# Changes to a minibinder against a GOLD domain-containing protein

The starting design is a helical minibinder of 89 residues, set against the strands and loops of a GOLD domain-containing protein from Flavobacteriales.

Target sequence: MKKIFLAFLLLSFFIACDKEAGEGGTSSIEGQVWELFTYQDPFTGSWDTTFYRLDSGKDVYIIYSDDEGEIYDDKFETDYNGRYRFEFLRKGDYTIYVYADSTDINMVNYDYPIFKHITIDEGNSIVLVEDFIIEKNQ

Starting design: SEEERREAAEEGLRYLEKFEHLMTEEEVEDFRELLEALRDGESREYIQELLAKGFELQRKAKDDPQKKLAKSIIISKAVEAYAEFLEEQ

Here is the predicted structure of the unmutated complex.
């Protein structure tokens, strides 16, 4: 009975080691950030899409966990194509985010986060993230 | 709808509890007052005053990434609830 308990305890130890997000691995997370410009028709009040633009120089934050409330572990400023990349990542759960801003309540701009939750399941992998789309009201 | 307004405000209160260790007691009370006013459907004028205070608290956290993120999440829920509140008016 004690030998079976010890074997079970050892198995629990190994399972815990497989999901530690962070640097020291061989995988990466990559993606692109866009701005979407819209305007409100002054006669109807309806919003309409005018164009997309690559969001160059945009800060993209990564948290080495699935907890949105932790301090970010790394930051990447997007390149001229709006692209970002986080390299040398272990298997695990990650949170990436950007800030968008909006004018609501007719007077005050505020920032809000757009989150994406990413799981890296394999070493030597590249996780391609669906584009961030940051709406810009004109 | 009233149901969507209350749920957004209540979710904001749950995030406030999660992040209260990142704030002063005064800041926590200011956010609580805002979210409870939205949950309970108080006057628009009062809610707007509380929202303005909440936006100021977010701006003051700009140099502390974790505090900024926490307050931005709470503010996003308050704005979601406020949008539902305005639809009810």
């Amino acid at each position: 009975m004690k030998k079976i308990f010890l074997a079970f305890l050892l198995l629990s130890f190994f399972i815990a080691c497989d999901k530690e997000a962070g640097e020291g691995g061989t995988s990466s997370i990559e993606g692109q950030v866009w701005e979407l410009f819209t305007y409100q028709d002054p006669f109807t009040g309806s919003w309409d899409t005018t164009f997309y633009r690559l969001d160059s120089g945009k800060d993209v934050y990564i948290i080495y966990s699935d907890d949105e409330g932790e301090i970010y572990d790394d930051k990447f400023e997007t390149d001229y194509n709006g692209r970002y990349r986080f390299e040398f990542l272990r298997k695990g759960d990650y949170t990436i985010y950007v800030y968008a801003d909006s004018t609501d309540i007719n007077m005050v701009n505020y920032d809000y986060p757009i989150f994406k939750h990413i799981t890296i399941d394999e070493g030597n992998s590249i996780v391609l993230v669906e584009d961030f789309i940051i709406e810009k009201n004109q | 709808s009233e149901e969507e307004r209350r749920e957004a405000a209540e979710e904001g209160l749950r995030y406030l509890e999660k992040f209260e260790h990142l704030m002063t007691e005064e800041e926590v009370e200011d956010f609580r007052e805002l979210l409870e006013a939205l949950r309970d459907g108080e006057s628009r004028e009062y809610i707007q005053e509380l929202l303005a205070k909440g936006f100021e608290l977010q701006r003051k956290a700009k140099d502390d990434p974790q505090k900024k993120l926490a307050k931005s999440i709470i503010i996003s829920k308050a704005v979601e609830a406020y949008a539902e509140f305005l639809e009810e008016q």

Binder helix 4 supplies most of the interface. Its L69 rests against target Y97, P113 and F115, its K68 forms a salt bridge with target D111, and its I75 and V79 meet target Y110. Helix 3 contributes F55 and Q58, while K18 and F19 of helix 1 reach the target loop holding D67 and G69.

All structures and outcomes here are computed, and none has been checked at the bench. Each mutant is compared with its parent, the best design so far, and changes always refer to binder residues.

## Mutant 1: F55Y, R59G, Q66M

What do F55Y and R59G in helix 3 do alongside Q66M in helix 4?

Result: They bring a predicted loss and are dropped. Y55 keeps its contacts with target V108 and Y110 and adds a hydrogen bond to D104. However, M66 loses glutamine's hydrogen bond to the backbone of target G69, and G59 gives up a light touch on target V108 and N109. The lost bond, or a helix loosened by glycine, may outweigh the new bond.

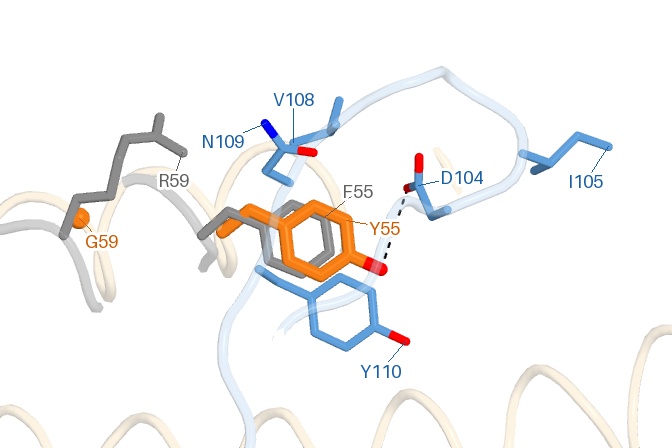
F55Y and R59G near target D104, V108 and Y110, with old side chains gray, new ones orange and target residues blue. Here and below, any dashes link polar atoms that lie close in one sampled model; the text counts only contacts that most of the models share.

## Mutant 2: K68R

Does K68R, which exchanges one positive side chain for another in helix 4, matter?

Result: Predicted binding is essentially unchanged, so the parent stays. Like lysine, arginine lies against target Y99 and pairs with D111. Elsewhere, binder Y82 loses contact with target I105.

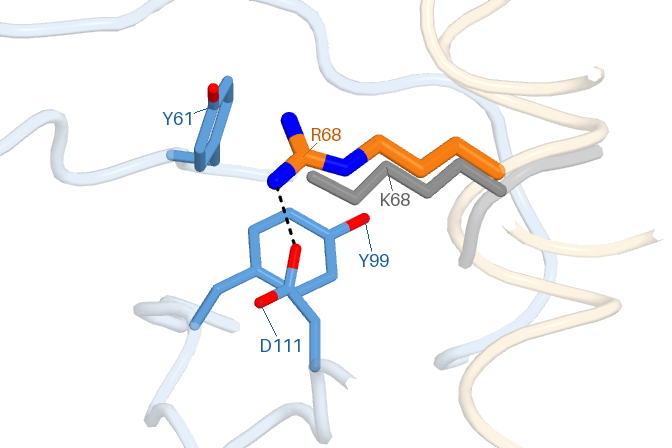
K68R beside target Y61, Y99 and D111.

## Mutant 3: K68M, L69G, S72E

How does the design fare with K68M, L69G and S72E in helix 4?

Result: It is expected to be a much weaker binder, and cannot be placed reliably on the target. Methionine cannot form the salt bridge to target D111, glycine removes leucine's hydrophobic bulk, and glutamate puts a negative charge near that same aspartate. Any of these could be responsible.

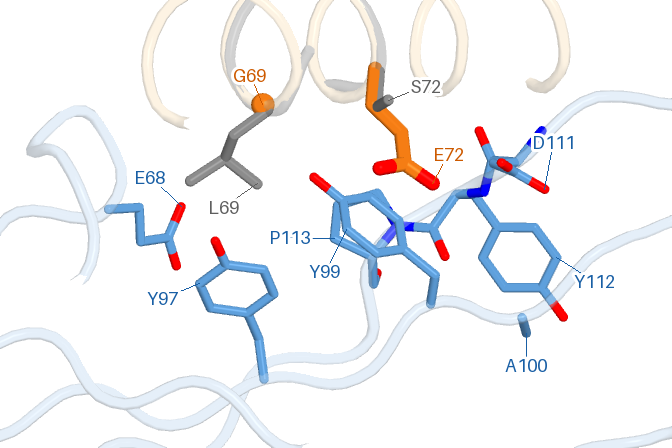
L69G and S72E laid onto the parent's pose, near target Y97, Y99, D111 and P113.

## Mutant 4: S72G

What follows when S72G removes a small side chain from helix 4?

Result: This is a predicted gain, and the mutant becomes the parent. Serine only grazes target Y99, D111 and P113, and glycine stays in faint contact with the last two. No new contact explains the gain, though glycine may let the helix settle more comfortably against the strands.

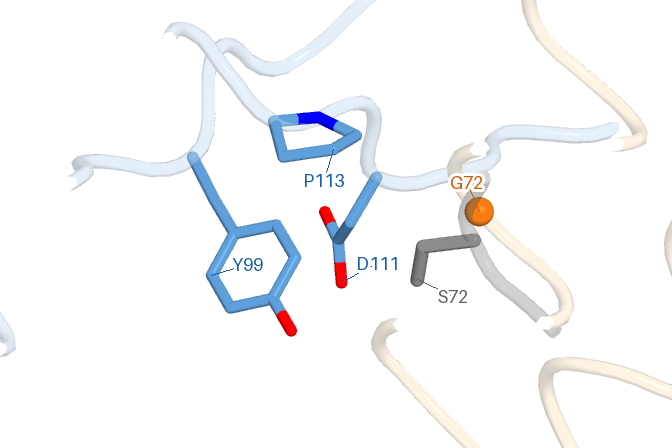
S72G facing target Y99, D111 and P113.

## Mutant 5: K68R

What does K68R do now that the parent carries G72?

Result: The predicted loss is large. R68 retains the contact with target Y99 and the salt bridge to D111, and binder Y15 even gains a hydrogen bond to target E68. These contacts do not explain why a previously neutral change is now costly.

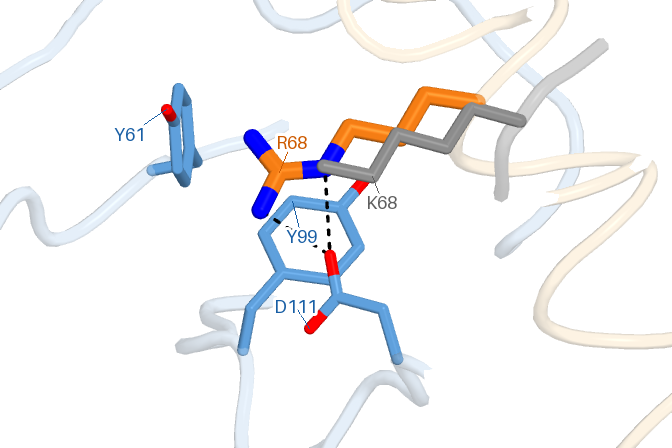
K68R with target Y61, Y99 and D111.

## Mutant 6: H21K, Q58H, K68R

What if H21K in helix 1 and Q58H in helix 3 accompany K68R?

Result: Much weaker binding is expected, with no dependable placement. In the parent, H21 has no lasting target contact, while Q58 and K68 both engage target D111. Disturbing that pair is a plausible cause, although K68R alone already brings a large predicted loss here.

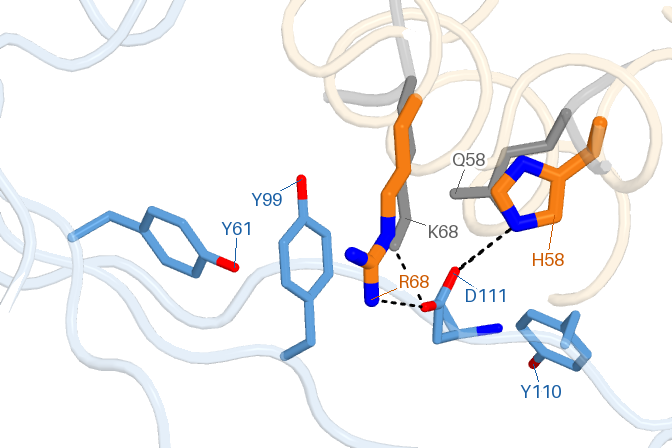
K68R and Q58H around target Y99, Y110 and D111.

## Mutant 7: Q58H

How does Q58H behave alone?

Result: It gives a large predicted loss and leaves the binder's position uncertain. Q58 hydrogen-bonds to the backbone of target D111, and in this parent the more rigid histidine may be unable to match that geometry.

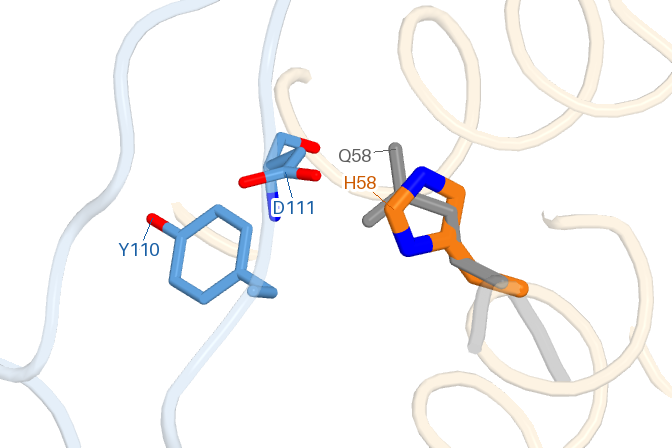
Q58H next to target Y110 and D111.

## Mutant 8: F55K, Q58K, G72V

What comes of two lysines in helix 3, F55K and Q58K, together with G72V?

Result: The mutant is expected to be a far weaker binder, and no convincing complex emerges. It gives up the ring lying against target V108 and Y110 and the glutamine bonded to D111, while adding bulk near P113. These possible causes cannot be separated.

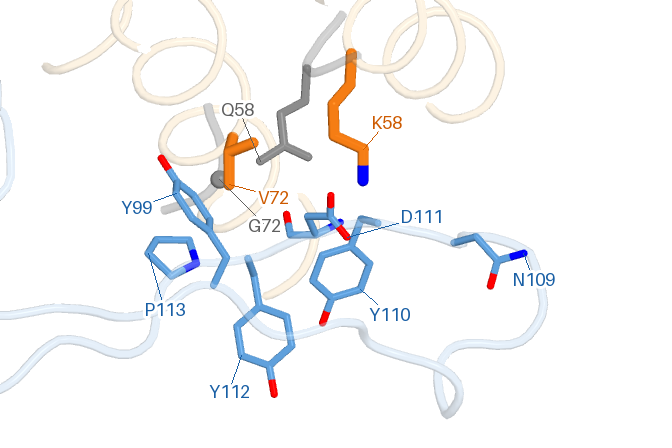
G72V and Q58K near target Y99, Y110, D111 and P113.

## Mutant 9: K18N, F19Y, I75W

How do K18N and F19Y in helix 1 combine with I75W in helix 4?

Result: A large predicted loss follows, with the binding mode unresolved. Asparagine lacks the charge that pairs with target D67, tyrosine adds a hydroxyl near target G69, and tryptophan may be too big for the space beside target Y110.

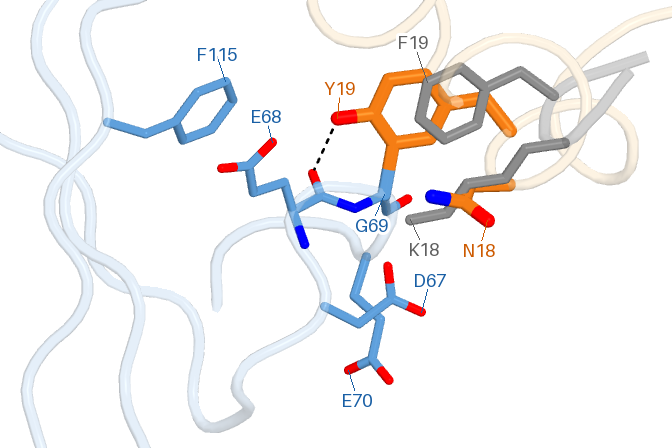
F19Y and K18N by target D67, E68, G69 and E70.

## Mutant 10: A83K

What is the effect of A83K, further along helix 4?

Result: The mutant is expected to be a weaker binder. Neither alanine nor lysine touches the target consistently, so the contacts offer no explanation.

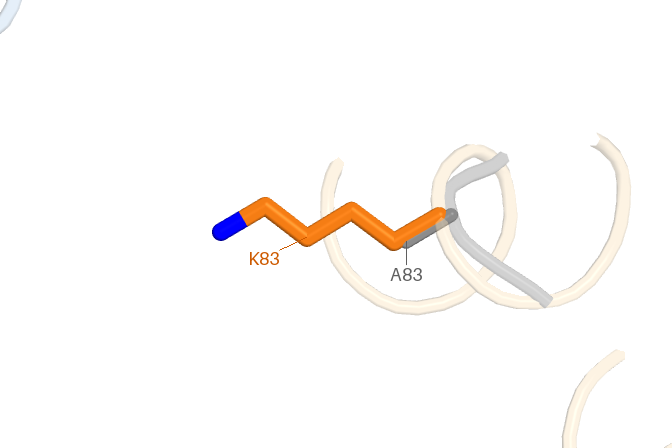
A83K, with no target residue near enough to draw.

## Mutant 11: I73V

What happens when I73V shortens a helix 4 side chain by one carbon?

Result: There is a large predicted loss, and the binder has no well-defined placement. I73 touches target E68 and F115 in this parent, and valine may fall short of them in this setting.

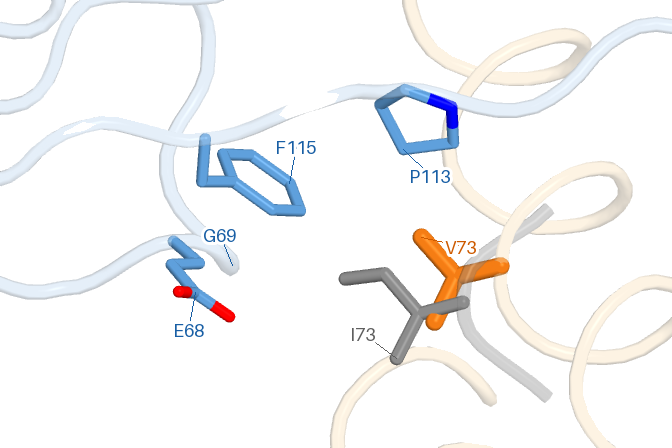
I73V near target E68, G69, P113 and F115.

## Mutant 12: Q58W, G72M, I73W

How does the interface respond to the larger side chains of Q58W, G72M and I73W?

Result: Binding is expected to be far weaker, and the modelled arrangement is unreliable. The added bulk probably crowds the target surface around D111, P113 and F115, though no single change can be blamed.

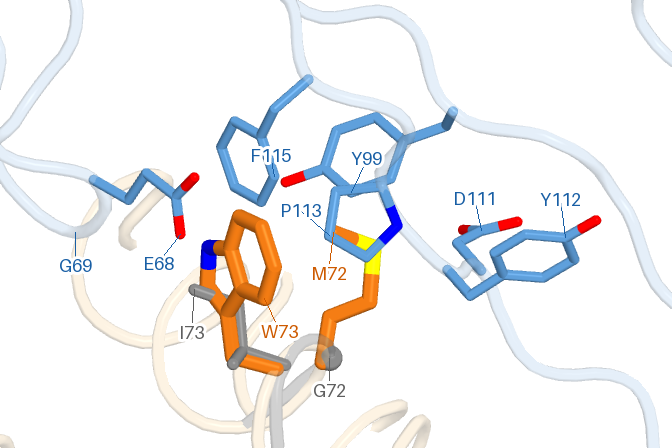
I73W and G72M laid onto the parent's pose, near target Y99, D111, P113 and F115.

## Mutant 13: F19H

What does F19H, a swap of rings in helix 1, do?

Result: It causes a large predicted loss, with no trustworthy docked position. F19 lies against target G69, and a smaller, more polar ring may cover that stretch of loop less well.

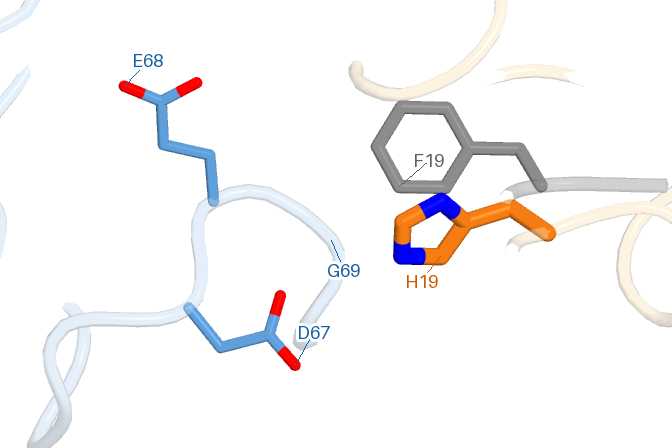
F19H beside target D67, E68 and G69.

## Mutant 14: K18R

How does K18R, which keeps the positive charge in helix 1, compare with the parent?

Result: It is a predicted loss. Both side chains form a salt bridge with target D67, so the contacts leave the difference unexplained.

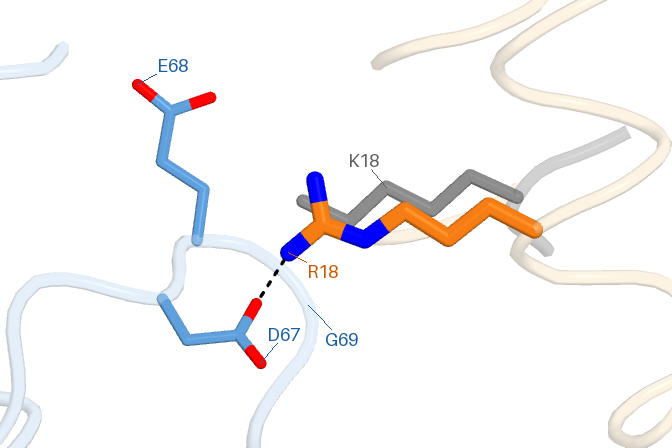
K18R opposite target D67, E68 and G69.

## Mutant 15: K18Y, K68F, G72M

What happens when K18Y and K68F introduce aromatic rings along with G72M?

Result: A much weaker binder is expected, and where it would sit is unclear. Neither ring can form the parent's salt bridges to target D67 and D111, and methionine may crowd target P113.

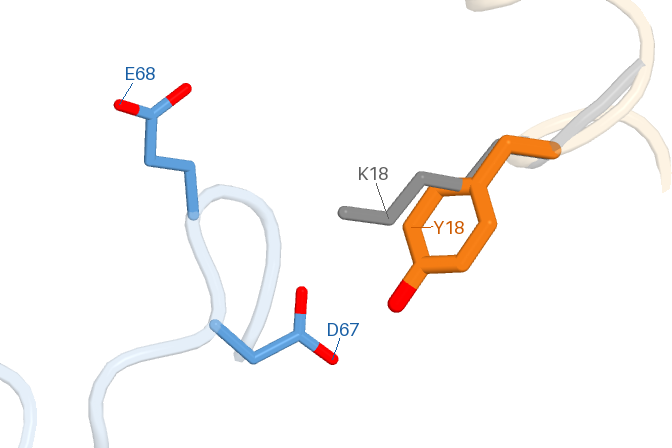
K18Y laid onto the parent's pose, beside target D67 and E68.

## Mutant 16: F55H, I75V, S76H

The parent still carries only S72G. What do F55H in helix 3 and I75V and S76H in helix 4 do to it?

Result: They give a predicted gain, and all three are carried forward. H55 keeps a ring against target V108 and Y110 and adds a hydrogen bond to D104. V75 still meets target Y110. Where S76 makes no lasting contact, H76 hydrogen-bonds to target Y110 and nestles against it and Y112.

Elsewhere, binder K18 switches its salt bridge from target D67 to E68, which binder F19 and L69 now also touch. Binder K68 loses its packing against target D111 but keeps the salt bridge. Histidine's ability to both pack and hydrogen-bond plausibly helps, but the credit belongs to the set.

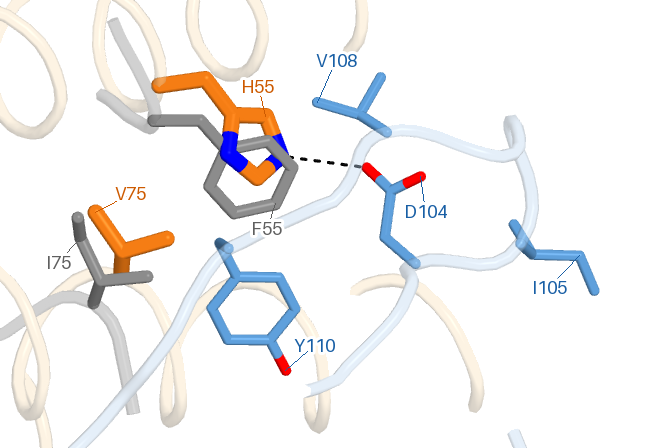
F55H and I75V among target D104, I105, V108 and Y110.

## Mutant 17: Q58H, K68R, I73V

How do Q58H, K68R and I73V fare together on this new parent?

Result: The mutant is expected to be a stronger binder and becomes the parent. H58 keeps the hydrogen bond to the backbone of target D111, adds one to its side chain and packs against it. R68 preserves lysine's contacts with target Y99 and D111, and V73 reaches target F115 as well as P113. Binder L69 loses its contact with target E68 and a backbone hydrogen bond with target Y99.

Each change alone is a large predicted loss on the previous parent. The changes at binder positions 55, 75 and 76 may seat the helices differently, or these three may accommodate one another.

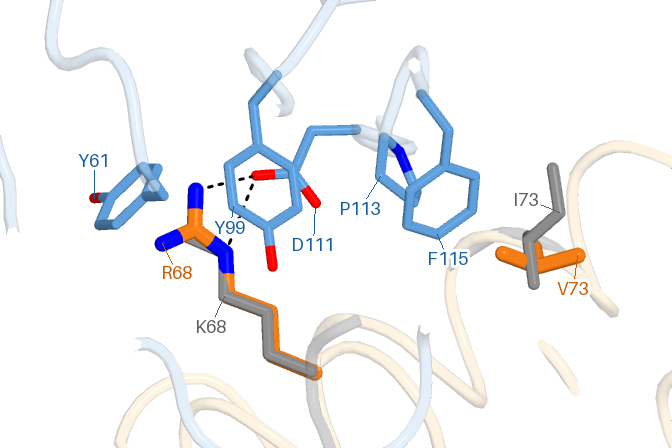
I73V and K68R with target Y99, D111, P113 and F115.

## Mutant 18: Q48N, A70I, A83K

What is the effect of Q48N in helix 3 with A70I and A83K in helix 4?

Result: Predicted binding stays level, and the parent is kept. N48 turns a glancing contact with target N106 into a hydrogen bond, while I70 and K83 make no persistent target contact. Binder Y15, L22 and L69 gain contacts with target E68, G69 and Y99 respectively, but binder K18 loses its salt bridge to target E68. These effects may cancel.

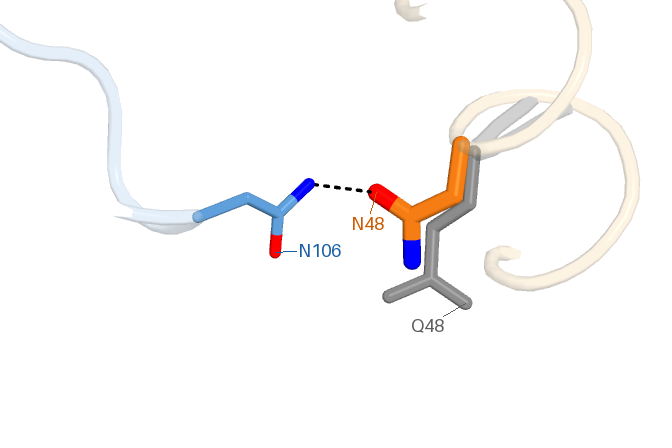
Q48N beside target N106.

## The final design and what the target wants

The best design is mutant 17, which carries F55H, Q58H, K68R, S72G, I73V, I75V and S76H. It is expected to be a much stronger binder than the starting design, and its interface is modelled with confidence.

Final design: SEEERREAAEEGLRYLEKFEHLMTEEEVEDFRELLEALRDGESREYIQELLAKGHELHRKAKDDPQKRLAKGVIVHKAVEAYAEFLEEQ

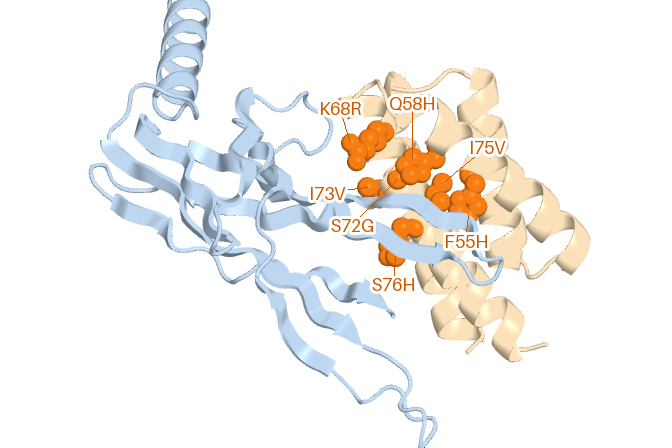
The whole final complex, with the target pale blue, the binder pale orange and side chains that differ from the start as orange spheres.

The predictions favor a hydrophobic face on helix 4. Binder L69 and V73 cover the target patch of Y97, P113 and F115, binder V75 and V79 meet target Y110, and binder Y82 and L86 meet target I105. Glycine is preferred at binder position 72. Every mutant with a residue larger than serine there shows a large predicted loss, though always alongside other changes.

Around this face, the predictions favor polar partners for the target's acids and tyrosines: histidines at binder positions 55 and 76 for target D104 and Y110, and a hydrogen-bonding residue at 58 with a positive charge at 68 for target D111. On helix 1, they favor lysine at 18 and phenylalanine at 19 against the target's acidic loop.

They argue against removing the salt-bridging charges, stripping binder L69, or placing tryptophan at binder positions 58, 73 or 75, although that evidence comes from combined changes. The best choices at 58, 68 and 73 depend on the rest of the binder: histidine, arginine and valine are favored as a group, in a design that already carries H55, V75 and H76.